The target is the metal binding domain of Ada from Fulvimarina: MPLQNRVTPEGDFVAHPSRSGLFMGNRGILHDETKQLGSARWRHKHWIICRLVFAGRQREMMSKGAYTELFFLDEAVALAAGHRPCAECRREAFKAFQAAFAGPGKEPMSAKAMDDALHRMRIDKRTKAPSRAGLAAETLPDGAFIRMENESWLILGKNRLRYRPSGYDKTEPRPSGLVPVLTPLPSLAALRNGYRPVLHESATRLSG

The starting binder is an antibody Fv: VH: EVQLQQSGAELVKAGASVKLSCPASGLTSLALQAHWVKQRPEQGLEWIGRIIPRAGDTKFDPKFQGKATITADTSSNTAYLQLSSLTSEDTAVYYCARRTPFSGDYWGQGTTLTVSS VL: DIQMTQSSSSFSVSLGDRVTITCKATEDLDEVLAWYQQKPGSAPRLLISGADELETGVPSRFSGSGSGKDYTLSITSLQTEDVATYYCQQLFDGYSTFGGGTKLEIK

The site combines loops carrying N26, H46, I48, V53, F54, Y67 and E88 with helices presenting R91, F94, K95 and K112. Binder residues are marked HC (heavy chain) or LC (light chain) and numbered sequentially along each chain; unmarked residues are the target's. All structures and binding effects here are computed predictions, not experimental findings.

The first variant combines HC R54H, where the arginine lies against F54, with LC F92H, where the phenylalanine rests on R91. After these mutations, the binder is predicted to hold the target more loosely than the starting sequence does. HC H54 hydrogen bonds to the V53 and F54 backbone, and LC H92 still meets R91, so the contacts do not explain the decline.

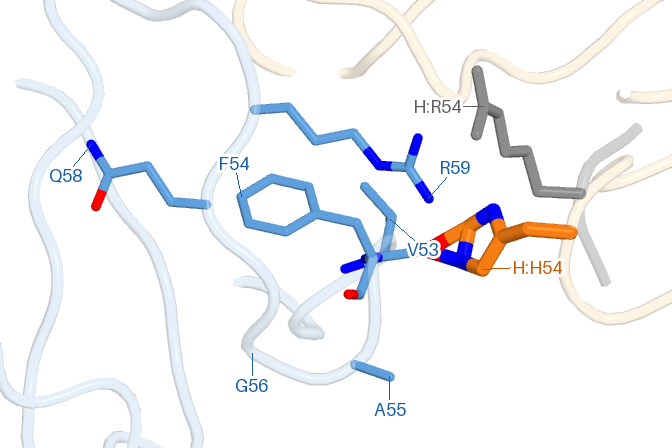
HC R54H near V53 and F54, with the old side chain gray, the new one orange and target residues blue. The close-ups each come from a single predicted structure, whose polar contacts are dashed; the description keeps to bonds found in a majority of the models.

Next come HC L30I, at a position without steady contact, LC D52S, at a salt bridge to K112, and LC L91N, at a leucine against E88. Predicted binding with this trio worsens. No reliable pose emerges, though losing both a charge pair and a nonpolar contact is a plausible cause.

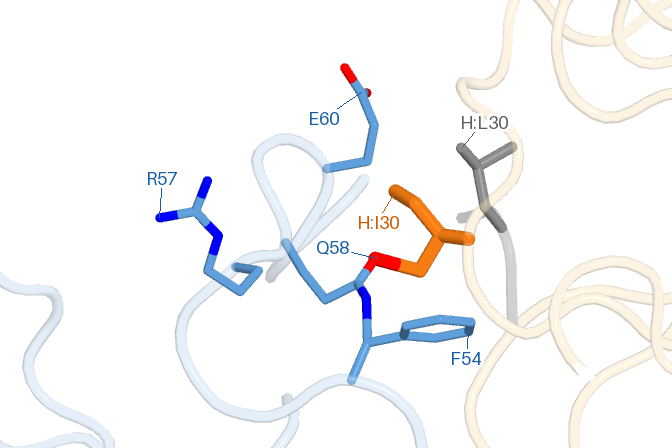
HC L30I near F54, R57 and Q58.

LC L91R and LC F92L change neighbors in CDR-L3 that touch E88 and R91, respectively. Here the takeaway is that predicted binding holds steady, and the parent sequence is kept. The new arginine only grazes E88, despite their opposite charges, and LC D93 loses its backbone hydrogen bond to that residue. Leucine takes over the R91 contact, suggesting that a ring is unnecessary there.

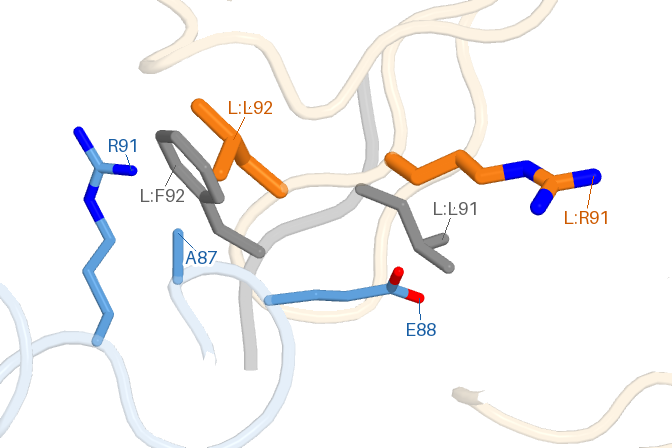
LC L91R and LC F92L beside A87, E88 and R91.

HC A55S alters a residue with no lasting contact, while HC F102Y adds a hydroxyl to a ring nestled among M24, G25, N26, I48, C50 and Y67. With both, the modelled grip is tighter, and this variant becomes the parent sequence. The tyrosine keeps M24, I48 and Y67, the serine remains unengaged, and HC T28 reaches S63. A more polar ring may suit this mixed surface, but neither mutation is tested alone.

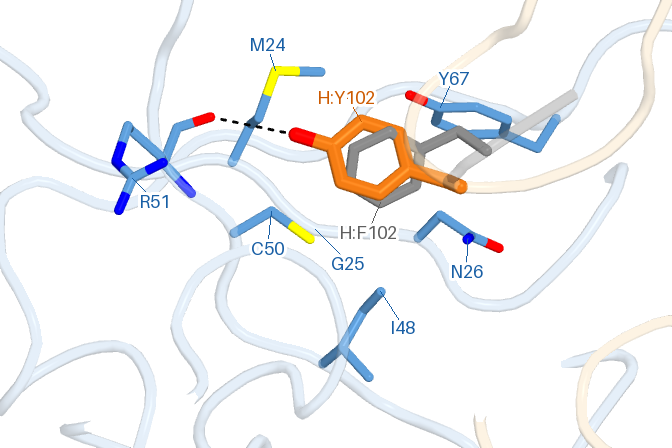
HC F102Y among M24, N26, I48 and Y67.

HC R54L replaces an arginine now resting on the target's A55. It comes with LC V32T, against A87 and E88, and LC D52I, at an aspartate now only brushing H46 and K112. Computed binding worsens. The threonine keeps the valine's partners and the isoleucine settles on H46 and K112, but the leucine scarcely reaches V53 and F54, and HC T28 leaves S63. Weaker heavy chain packing may outweigh the gain.

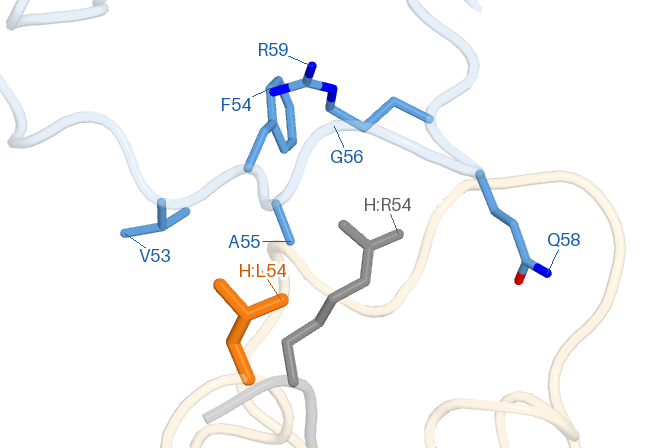
HC R54L near V53, F54 and A55.

HC L30T changes a leucine lying on R59, and HC R99P removes a salt bridge to E88. The predicted result is that binding deteriorates sharply. The model finds no dependable pose. Proline cannot pair with E88 and restricts the CDR-H3 backbone, making it the likelier cause.

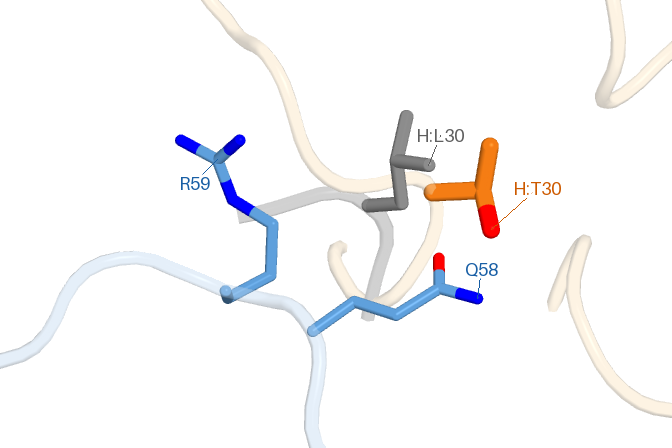
HC L30T near Q58 and R59, with the variant laid onto the earlier pose.

The next variant joins HC R54A, at the contact with A55, to HC G104P, at a glycine with no steady partner, and LC F92L, against R91. After these mutations, the binder is expected to hold on more tightly, and all three enter the parent sequence. The alanine meets F54, the proline meets I29, and the leucine stays on R91. HC T28 leaves S63, but HC L32 gains Y67, and hydrogen bonds link HC S29 to E69 and the HC P101 backbone to N26. Less bulk in CDR-H2 and a stiffer CDR-H3 may together seat the heavy chain better.

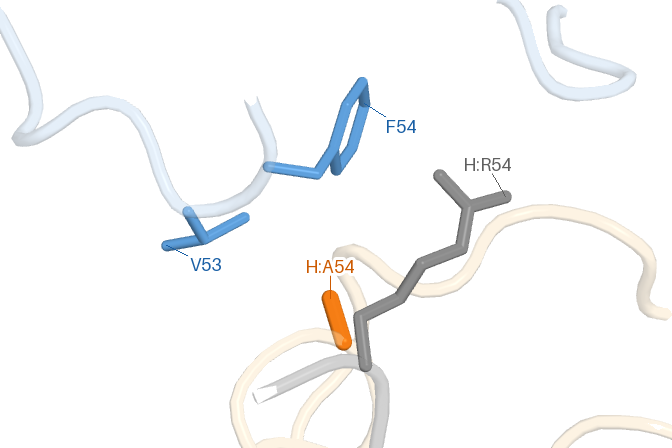
HC R54A beside V53 and F54, with the old binder laid onto the new pose.

HC G26Y enlarges a glycine that skims S63. HC P101N replaces a proline that packs against I48 and E88 and bonds to N26 through its backbone. Predicted binding with this pair worsens greatly. The tyrosine finds no steady partner, the asparagine hardly touches N26, and the pose shifts, costing contacts with Y67 and H44. The proline probably supplies both nonpolar surface and loop shape.

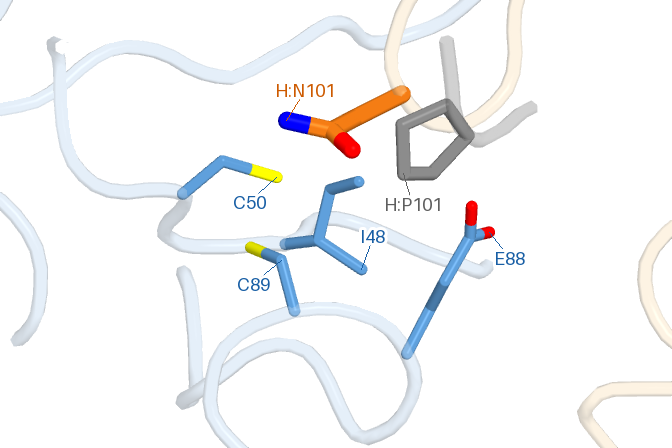
HC P101N near I48 and E88, with the old binder laid onto the new pose.

LC D30R and LC E31A alter two acids in CDR-L1. The aspartate pairs with R91 and K95, while the glutamate hydrogen bonds to the A111 and K112 backbone. The upshot is a steep fall in predicted binding. No trustworthy pose remains. Arginine would face like charges, and alanine cannot accept the glutamate's hydrogen bonds.

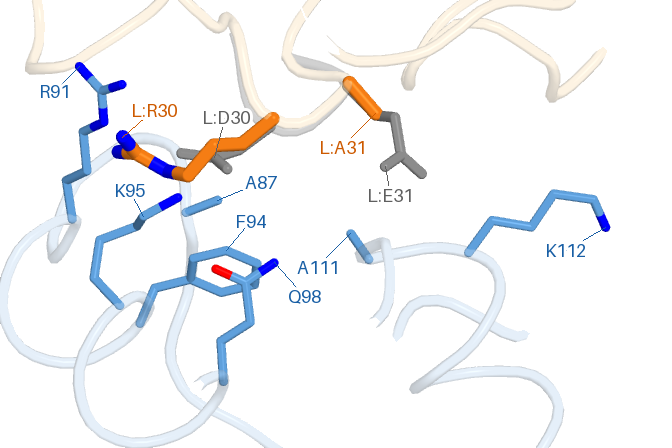
LC D30R and LC E31A near R91, K95, A111 and K112, with the variant laid onto the earlier pose.

HC Y102M replaces the ring now lying on H44, H46 and I48, and LC E31R reverses the charge beside S110, A111 and K112. After this exchange, the modelled hold is far looser. Methionine keeps H46 and I48 but misses H44, while arginine only grazes S110. Backbone NH groups at the start of a helix generally favor an acid, so the lost hydrogen bonds may matter alongside the lost ring.

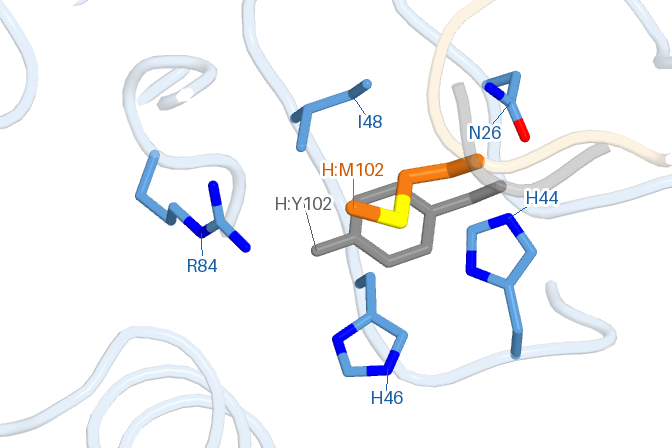
HC Y102M beside H44, H46 and I48.

LC D52S removes the salt bridge to K112, and LC L91D changes a leucine now at the fringe of E88. Computed binding with these mutations worsens greatly. The pose is uncertain, but the variant plausibly gives up an attraction while introducing repulsion between two carboxylates.

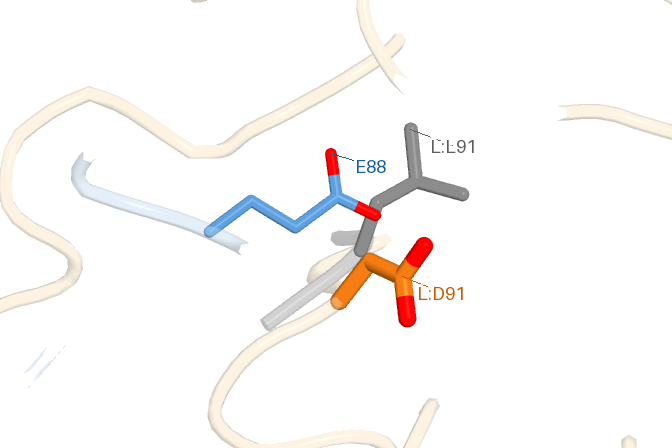
LC L91D near E88.

HC S103I replaces a serine that hydrogen bonds to N26 and touches Y67, while LC D52Y replaces the partner of K112. Here the prediction is that binding deteriorates. The tyrosine hydrogen bonds to H46 and D115 and the isoleucine retains Y67, but the pose shifts, pulling HC L32 and HC T100 off Y67. Accommodating the larger side chains may cost more than their new contacts return.

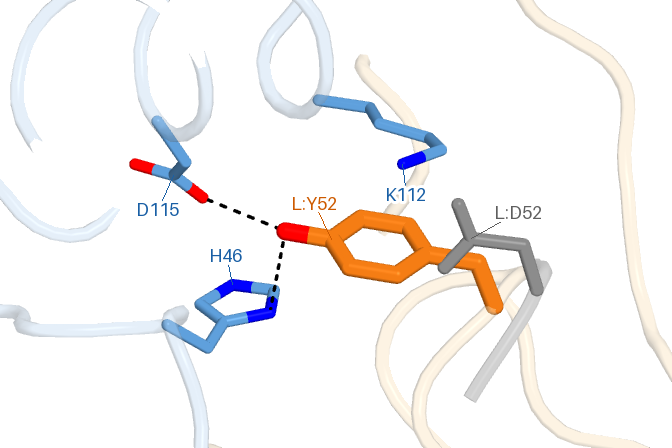
LC D52Y among H46, K112 and D115.

HC T100D changes a threonine resting on Y67, and LC L91H changes the leucine that brushes E88. After these mutations, the predicted grip tightens, and both pass into the parent sequence. The aspartate adds a hydrogen bond to Y67, and the histidine packs against E88. HC Y106 reaches G65 and the HC Y102 backbone bonds to N26, although HC S29 and HC S103 lose their bonds to E69 and N26. Both new side chains appear to complement their polar neighbors, so the credit cannot be divided.

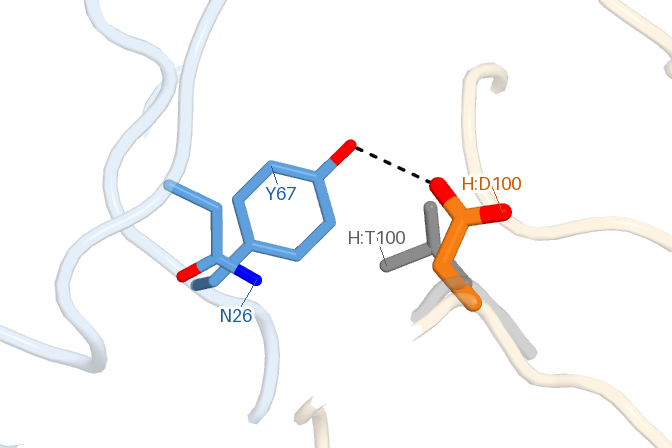
HC T100D beside N26 and Y67.

LC D28I, LC D30S and LC D93E alter three aspartates. The first bonds to R91 through its backbone, the second pairs with K95 and touches F94, and the third pairs with R91 and bonds to the E88 backbone. Predicted binding holds, and the parent sequence stays. The backbone bonds survive and the serine keeps F94. Salt bridges to K95 and R91 disappear, as does that between LC D52 and K112, but the longer glutamate reaches R51, which may compensate.

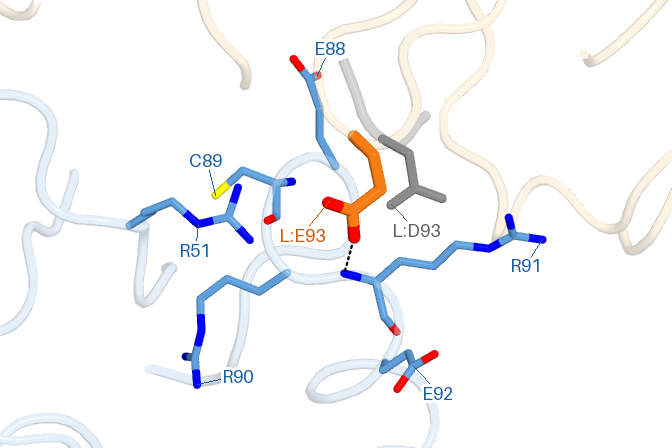
LC D93E near R51, E88 and R91.

HC S29H changes a serine whose backbone bonds to S63, HC A54M lengthens an alanine now against V53, and LC L92P replaces the leucine on R91. The outcome is a large loss in expected binding. The histidine only skims Q58, the methionine reaches F54 and R57, and the proline keeps R91. Contacts with E88, I48 and H44 are lost elsewhere, suggesting that the added bulk or altered backbone unsettles the heavy chain.

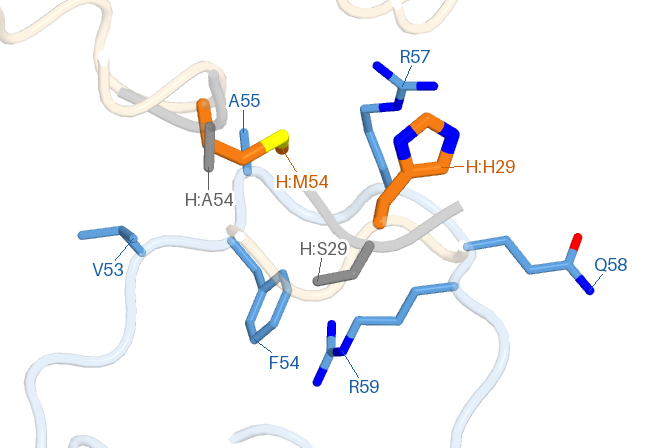
HC S29H and HC A54M near V53, F54, R57 and Q58, with the old binder laid onto the new pose.

HC A54T adds a branched side chain at the V53 contact, and LC D30W replaces the aspartate against F94 and K95. After these mutations, the binder is predicted to hold on far more loosely. No convincing pose is found. Since a variant with serine at LC 30 fares about as well as its parent, crowding at either position is a likelier explanation than lost charge alone.

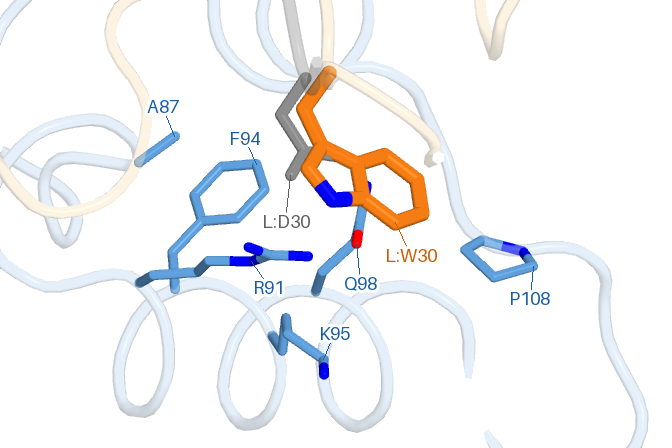
LC D30W near R91, F94 and K95.

The best design carries HC R54A, A55S, T100D, F102Y and G104P with LC L91H and F92L, and is predicted to bind far better than the start: VH: EVQLQQSGAELVKAGASVKLSCPASGLTSLALQAHWVKQRPEQGLEWIGRIIPASGDTKFDPKFQGKATITADTSSNTAYLQLSSLTSEDTAVYYCARRDPYSPDYWGQGTTLTVSS VL: DIQMTQSSSSFSVSLGDRVTITCKATEDLDEVLAWYQQKPGSAPRLLISGADELETGVPSRFSGSGSGKDYTLSITSLQTEDVATYYCQQHLDGYSTFGGGTKLEIK

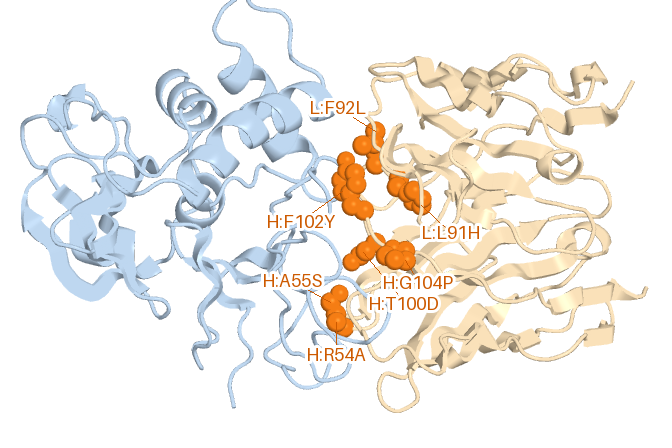
The final complex, with the target pale blue, the binder pale orange and the side chains that differ from the start as orange spheres.

The predictions favor a binder anchored by CDR-H3: arginine at HC 99 to pair with E88, aspartate at HC 100 to bond with Y67, proline and tyrosine at HC 101 and 102 to cover I48, and proline at HC 104 against I29. Alanine at HC 54 suits the V53 and F54 loop. On the light chain, they favor histidine at LC 91 against E88, leucine at LC 92 against R91, glutamate at LC 31 for the A111 and K112 backbone, and acids facing R91, K95 and K112, although some of those salt bridges can be traded.

They disfavor positive charge at LC 30 and 31, an acid at LC 91, bulk at LC 30 or HC 54, and replacing HC R99, HC P101 or LC D52. Because every variant carries several mutations, these preferences are inferences from combinations.